The surface that concerns us today was a patch of helices on protein O-mannosyl-transferase TMTC2-like, from Clupeocephala, where hydrophobic side chains lay among polar ones. The binder meant to cover it was a nanobody.

Here is the target: MAQKAAELDSSESDVLFSAAHMLRQASLNEAVERYYGKAADLRPDHPAALMNLGVILHLNGKLKEAESNYLRVLQLKPDLITQSNLHKLWNVMQKQGLRASGT

And here is the starting nanobody: QLQLVESGGGLVQAGGSLRLSCTASGRTYAMGWFRQGPGKEREFVASISRDGGSTYYADSVKGRFTISRDNAKNTLYLQMNSLKSEDTAVYYCAKGPLDLGVGLLSLGFLYDVWGKGTRVTVSS

Modelled complex:
Amino acid sequence: MAQKAAELDSSESDVLFSAAHMLRQASLNEAVERYYGKAADLRPDHPAALMNLGVILHLNGKLKEAESNYLRVLQLKPDLITQSNLHKLWNVMQKQGLRASGT
Amino acid sequence: QLQLVESGGGLVQAGGSLRLSCTASGRTYAMGWFRQGPGKEREFVASISRDGGSTYYADSVKGRFTISRDNAKNTLYLQMNSLKSEDTAVYYCAKGPLDLGVGLLSLGFLYDVWGKGTRVTVSS
């Protein structure tokens, strides 16, 4: 009986620890996104600011917003890094049904 | 499925040199070196763009360490010269899922695959 209760407590503790870790990581990602969002707002036609925000949005799963930033970079200047990342973004969007394949 | 394997760590006297290597089993983009000293958090050391044209260094290693890569061998290098006791750490190779510009190269959370690490000990 005590052994079973200790196992339940340990299992609950492991779940709570894992959840707390995931929430901290999500908080850091969100804060970084806000920081880069503000940087892009201060410099709305700055290719590096737009590309950096695009990458952060891409990794945070905000795929349409990331696309908008990458396309704006390419409208302002040629950029091989942005082209490479946009191509990867389009593949992810296609797999998620957010972009039509071959149509 | 992609794996990163570091090698080249060891014991070296202060002022000495070591060269670390990291071989990737698949396609890589931006890559970097990070380290964790005894009782410390993991910290950024150096990073390099996919084509090797852009590099970035932590201030503590600038001028002493050189990051490079050989894409034909799918290998990342860290040449460490003028080693100090403060350089004692486990060194980790890491890669990101995207190409990264200079402003993002030092952000560890952007790197999604990590090696197991290679230990460097610098004796006085």
């Amino acid at each position: 009986m005590a052994q079973k209760a200790a196992e339940l407590d340990s299992s609950e503790s492991d779940v709570l620890f894992s959840a707390a870790h995931m929430l901290r990581q999500a908080s850091l990602n969100e804060a970084v996104e806000r920081y880069y969002g503000k940087a892009a707002d201060l410099r709305p036609d700055h290719p590096a600011a737009l590309m950096n925000l695009g990458v952060i949005l891409h990794l945070n799963g905000k795929l349409k917003e990331a696309e908008s930033n990458y396309l704006r970079v390419l409208q302002l200047k040629p950029d091989l890094i942005t082209q490479s990342n946009l191509h990867k973004l389009w593949n992810v969007m296609q797999k998620q049904g957010l972009r039509a394949s071959g149509t | 499925q992609l794996q990163l394997v570091e090698s080249g760590g060891g014991l070296v006297q202060a002022g000495g040199s070591l060269r670390l290597s990291c071989t990737a089993s698949g396609r890589t983009y931006a890559m970097g070196w990070f380290r964790q000293g005894p009782g410390k958090e993991r910290e950024f050391v150096a990073s390099i763009s996919r084509d090797g044209g852009s590099t970035y260094y932590a201030d503590s290693v600038k001028g002493r360490f050189t990051i490079s890569r050989d894409n034909a061998k799918n290998t990342l290098y860290l040449q460490m010269n003028s080693l100090k006791s403060e350089d004692t750490a486990v060194y980790y190779c890491a890669k990101g899922p995207l190409d990264l510009g200079v402003g993002l190269l030092s952000l560890g959370f952007l790197y999604d695959v990590w090696g197991k690490g290679t230990r460097v000990t610098v004796s006085s």

Every structure and every verdict on binding came from computation, with nothing measured at the bench. Residues were numbered sequentially along each chain, without an antibody numbering scheme. Each step was made from, and compared with, the best design so far, which I will call the parent. At the outset that was the starting nanobody, which could not be placed on the target with any confidence.

Step one was D99A, in the binder's long third loop, and it was predicted to be harmful. Alanine removed a negative charge and left only a methyl group. Neither version had a dependable pose, so no particular contact could be blamed.

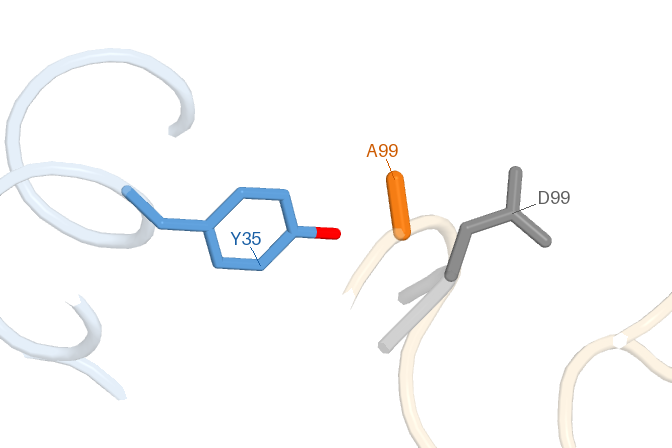
D99A is shown with target Tyr35, the parent laid onto the new pose, with the old side chain gray, the new one orange and target residues blue. Throughout, dashed lines are the polar contacts of just the one model drawn; the description keeps to bonds found in a majority of the models.

Step two moved next door with L98S, also harmful by prediction. A branched hydrophobic side chain gave way to a small hydroxyl, and the nanobody's position remained uncertain.

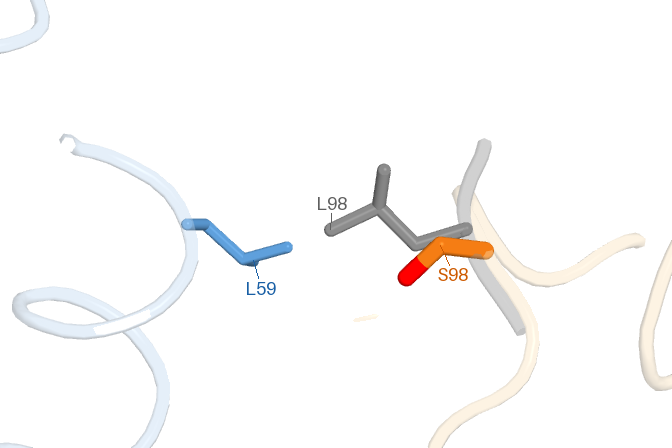
L98S is shown with target Leu59, the parent laid onto the new pose.

Further along the loop, step three made L107N, and the prediction called it harmful. Asparagine offered a polar amide of roughly leucine's size, but there was no reliable complex to show what either residue faced.

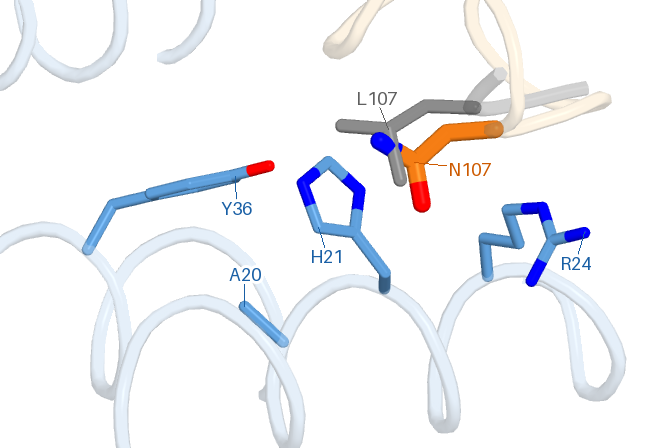
L107N appears with target Ala20, His21, Arg24 and Tyr36, the parent overlaid on the new pose.

Step four, L98E+L107W, was predicted to do harm as well. One leucine became an acid and the other a large aromatic. The binder stayed unsettled, and the effects of the two mutations could not be separated.

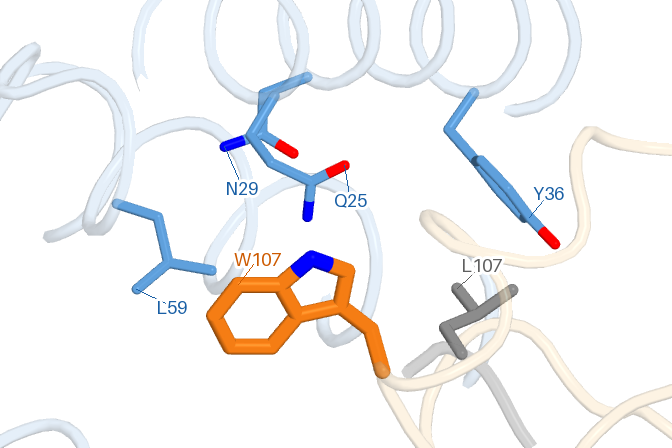
L107W is drawn with target Gln25, Asn29, Tyr36 and Leu59.

D99Y, in step five, was computed to be harmful. Tyrosine supplied a broad ring that could in principle lie against a helix, yet no trustworthy arrangement emerged.

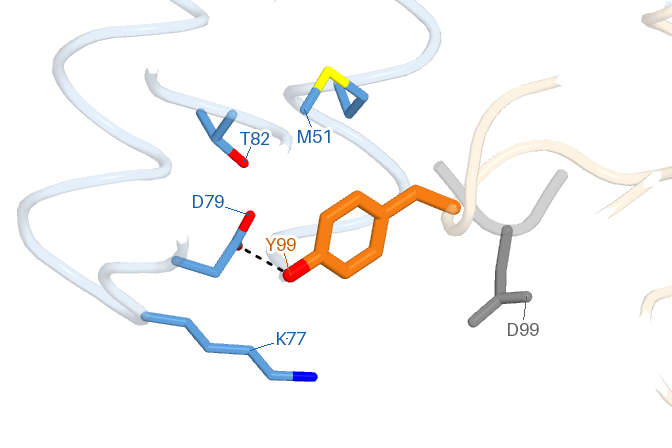
D99Y appears with target Met51, Lys77, Asp79 and Thr82, the parent overlaid on the new pose.

For step six, L98Q, the predicted effect was again harmful. Glutamine kept much of leucine's bulk while adding a polar tip, and where it sat on the target was left open.

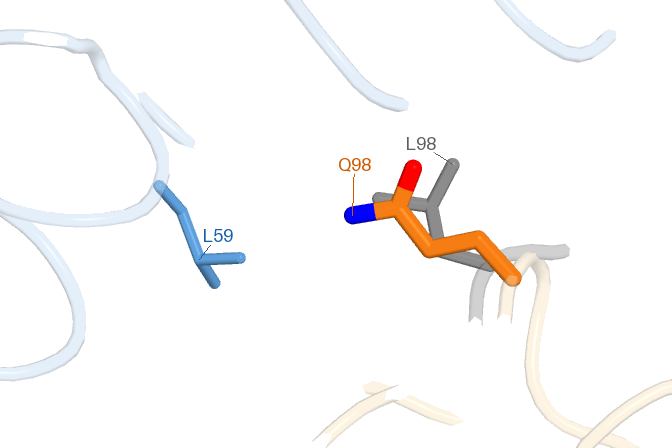
L98Q is shown with target Leu59, the parent laid onto the new pose.

Step seven tried D99S, which was predicted to be harmful. Serine could still form hydrogen bonds, though it lacked aspartate's charge. Once more, no dependable contacts explained the result.

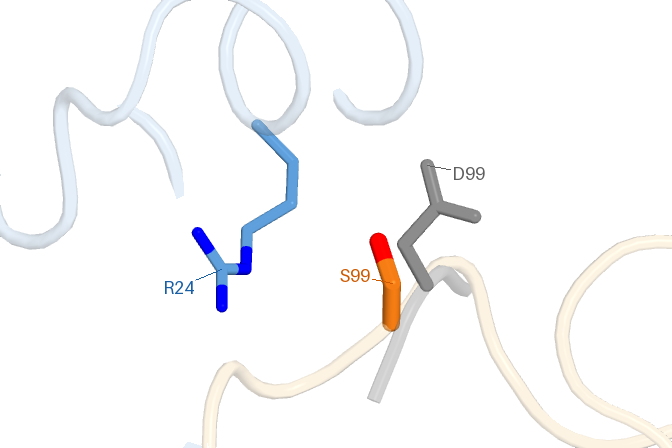
D99S is shown with target Arg24, the parent laid onto the new pose.

In step eight, L98Y came out as harmful in the prediction. A flat aromatic ring replaced the branched side chain without giving the nanobody a definite place to sit.

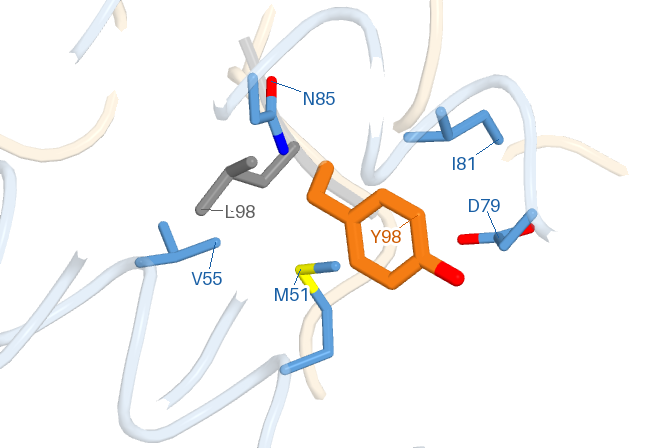
L98Y appears with target Met51, Val55, Asp79, Ile81 and Asn85, the parent overlaid on the new pose.

Step nine was D99L, likewise predicted to be harmful. Leucine resembled aspartate in outline but was hydrophobic, and the pose was still in doubt. The starting sequence remained the parent.

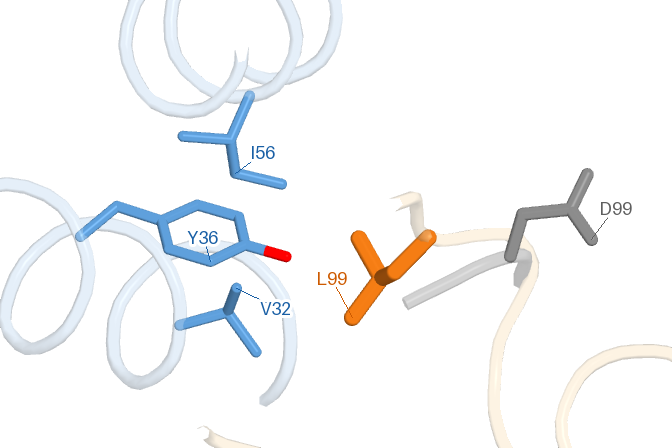
D99L appears with target Val32, Tyr36 and Ile56, the parent overlaid on the new pose.

Step ten, Y29D+V102E, was predicted to be very helpful, and the nanobody now took up a definite position. In its first loop, Asp29 formed a salt bridge with target Lys88. In its third loop, Glu102 made a backbone hydrogen bond with target Asn52. A plausible reading is that pairing an acid with the lysine helped select one orientation, since polar contacts are fussier about their partners than hydrophobic ones are. Because the mutations arrived together, this step could credit neither alone. Both were carried forward in the new parent.

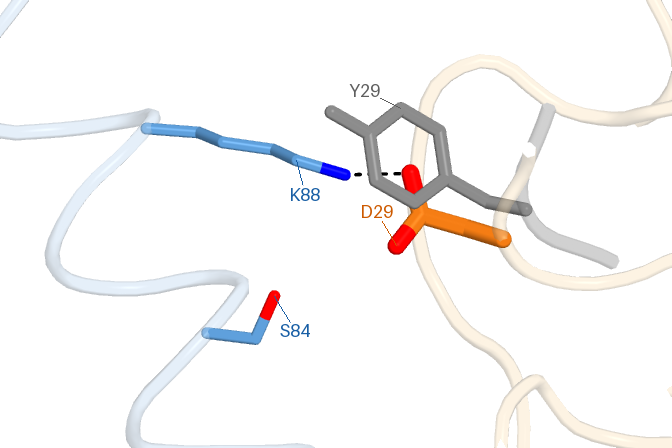
Y29D is drawn with target Ser84 and Lys88.

Step eleven made S49V, at the base of the second loop, and its predicted effect was harmful. Binder Ser49 had only grazed target Ile81, whereas valine packed against it. Elsewhere, binder Pro97 gained contact with target Leu59, and binder Leu110 moved from that leucine to target Ile56. However, binder Leu107 lost target Tyr36, and binder Arg27 came close to target Lys88, placing two positive charges together. Those costs may have outweighed a sensible local contact.

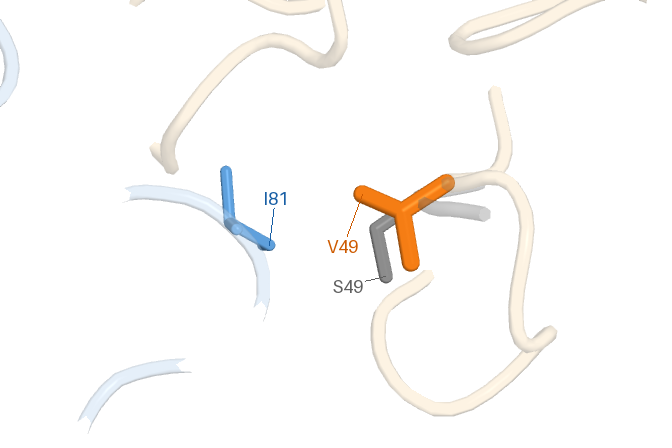
S49V is drawn with target Ile81.

L104V, step twelve, was predicted to be very harmful. Binder Leu104 had rested against four target residues: Tyr36, Asn52, Val55 and Ile56. Valine kept Tyr36 and Asn52 but lost the two aliphatic partners. It was just one carbon shorter and still hydrophobic, so the likely issue was reach. Notice how little the word conservative means when the tip of a side chain is doing the packing.

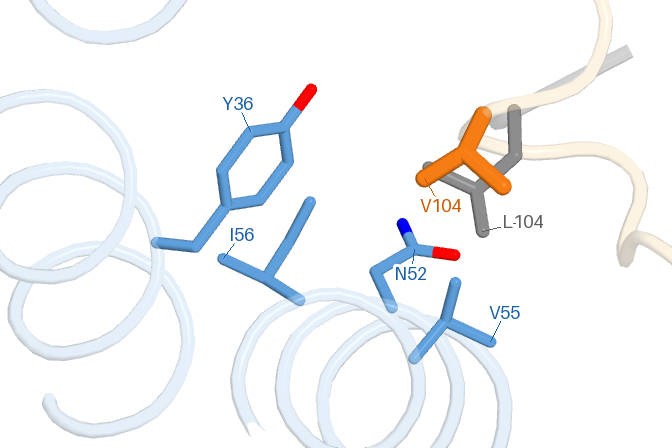
L104V is drawn with target Tyr36, Asn52, Val55 and Ile56.

Step thirteen combined D29Y+S49R, and the prediction was strongly harmful. The restored binder Tyr29 lay against target Lys88 but could not form the salt bridge, while binder Arg49 packed against target Ile81, which serine had hardly reached. Binder Phe109 picked up target Asn29, binder Leu110 again traded target Leu59 for Ile56, and binder Leu107 let go of target Tyr36. I would suspect the lost charge pair, although a long, positive arginine beside a hydrophobic residue may have contributed.

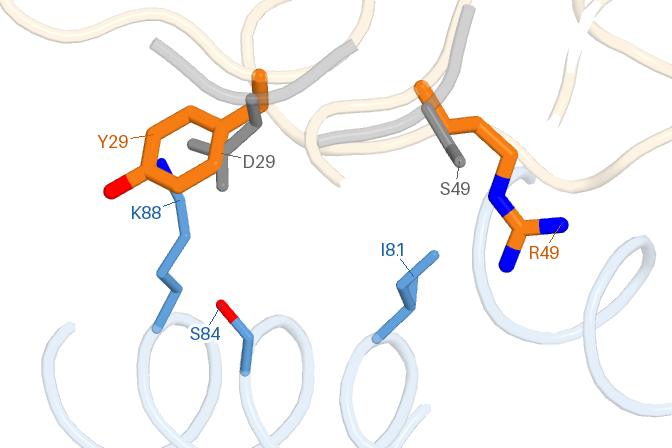
D29Y+S49R is drawn with target Ile81, Ser84 and Lys88.

Step fourteen, G101P, was predicted to be helpful. Binder Gly101 had merely brushed target Met51 and Ile81, whereas the proline ring settled against target Met51, Asn52 and Val55. Proline probably filled space that glycine left empty, and it may also have stiffened the loop. Binder Glu102 lost its backbone hydrogen bond to target Asn52, so that bond appeared dispensable here. Binder Leu110 shifted from target Leu59 to Ile56, but the same shift had accompanied two harmful steps and was a poor explanation for the gain. Pro101 joined the parent.

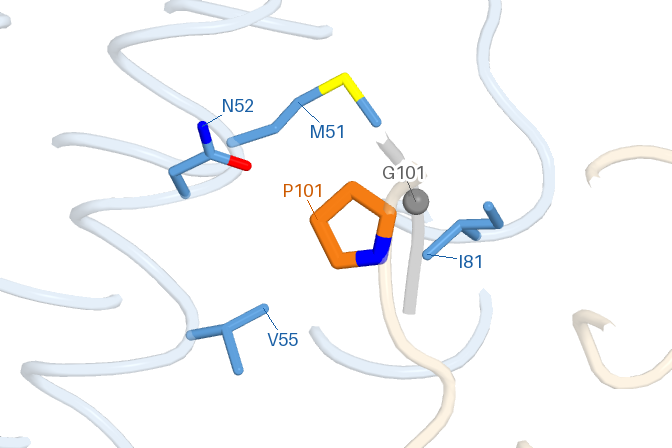
G101P is drawn with target Met51, Asn52, Val55 and Ile81.

For step fifteen, D51W+L100I, the predicted harm was large. Binder Asp51 had made only glancing contact with target Leu80, as had binder Leu100 with target Val55 and Ile81. After the change, the nanobody could no longer be placed reliably. Tryptophan may have been too bulky, or isoleucine's branch near the backbone may have disturbed the loop. Such faint contacts did not explain the result, and neither mutation was tested alone.

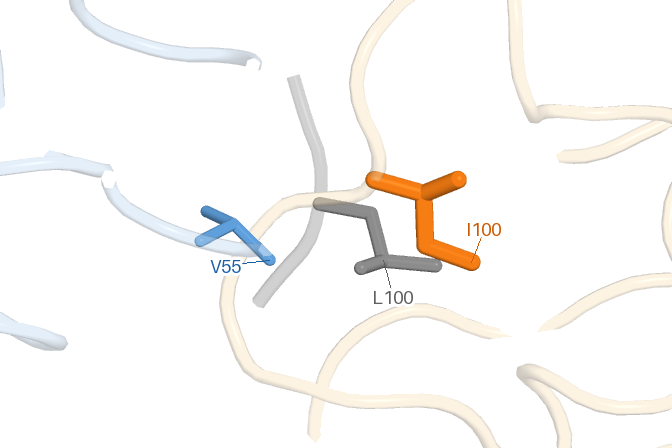
L100I is shown with target Val55, the variant laid onto the parent's pose.

Step sixteen was L110E, computed to be severely harmful. Binder Leu110 had been packing against target Ile56, and with glutamate the whole pose became uncertain. Whether it faced target Ile56 or Leu59, this leucine had had a hydrophobic partner. A carboxylate there would presumably have had to shed water with nothing to pair with in return.

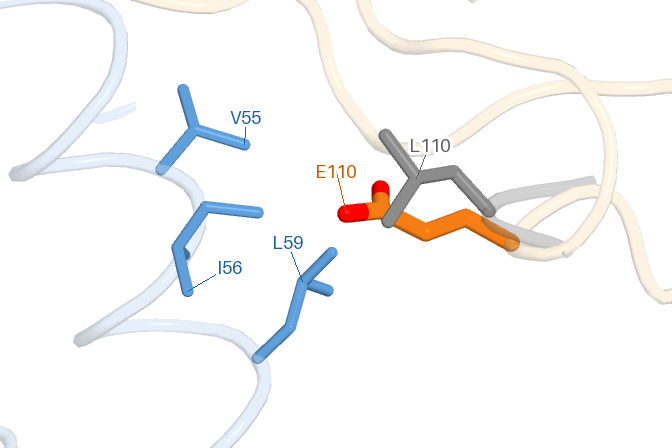
L110E is shown with target Val55, Ile56 and Leu59, the variant laid onto the parent's pose.

In step seventeen, D29G was predicted to be very harmful. The salt bridge to target Lys88 disappeared, and glycine held no lasting contact of its own. The pose shifted too: binder Arg50 lost a hydrogen bond to target Ser84, and binder Asp99 came away from target Ile81. Here position 29 was changed alone, which made this the clearest evidence for the aspartate. Glycine's flexibility might have played a part, but the missing charge was what it shared with tyrosine in step thirteen.

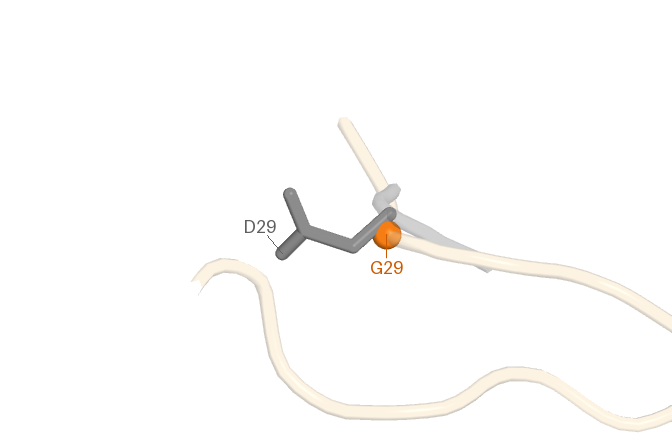
D29G is shown with the parent laid onto the new pose and no target residue near enough to draw.

Step eighteen made D51S, and the prediction called it helpful. Binder Ser51 only skimmed target Leu80, just as aspartate had, but nearby binder Ser49 now packed against target Ile81. Perhaps a smaller, uncharged residue let the second loop sit more comfortably beside these hydrophobic side chains. The contact at position 51 itself offered no explanation. The serine was kept.

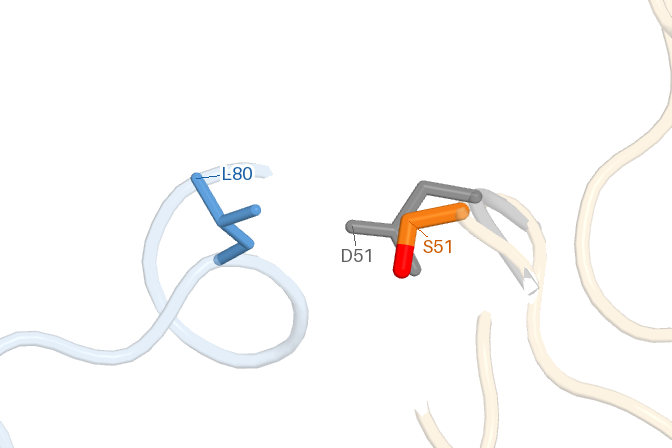
D51S is drawn with target Leu80.

That made Y29D+D51S+G101P+V102E the best design overall. It had a confidently modelled interface and was predicted to be a large improvement on the starting nanobody.

Here is its sequence: QLQLVESGGGLVQAGGSLRLSCTASGRTDAMGWFRQGPGKEREFVASISRSGGSTYYADSVKGRFTISRDNAKNTLYLQMNSLKSEDTAVYYCAKGPLDLPEGLLSLGFLYDVWGKGTRVTVSS

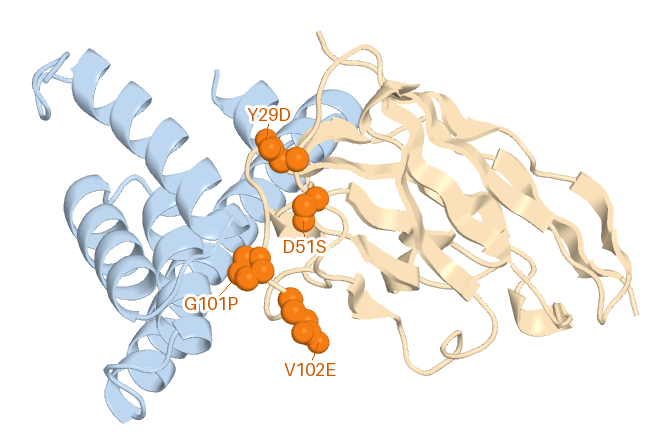
The whole final complex is shown with the target pale blue, the binder pale orange and the side chains that differ from the start as orange spheres.

So what did this target want from a binder? The predictions favored, first, an acid at binder position 29 to pair with target Lys88. They also favored a hydrophobic third loop spread over the helices. Binder Pro101 covered target Met51, Asn52 and Val55, binder Leu104 needed its full length to reach target Val55 and Ile56, and binder Leu110 gave Ile56 another nonpolar partner. Binder Phe109 lay against target Leu28 and Val32, although it was never varied.

Three other original residues completed that loop's interface. Binder Leu98 packed against target His58, Leu59, Asn85 and Lys88, binder Asp99 touched target Ile81 and made a backbone hydrogen bond with Asn85, and binder Leu107 rested on target Tyr36. Every replacement tried at those three was predicted to be harmful, though all came before there was a reliable pose. In the second loop, near target Leu80 and Ile81, the predictions favored small, neutral serines at binder positions 49 and 51.

What they argued against was removing the acid at binder position 29, shortening Leu104 or putting a negative charge at 110. Larger residues at 49 and 51 also looked unpromising, although only valine at 49 was tested alone, and it showed that gaining a local contact could still leave the predicted interface worse as a whole.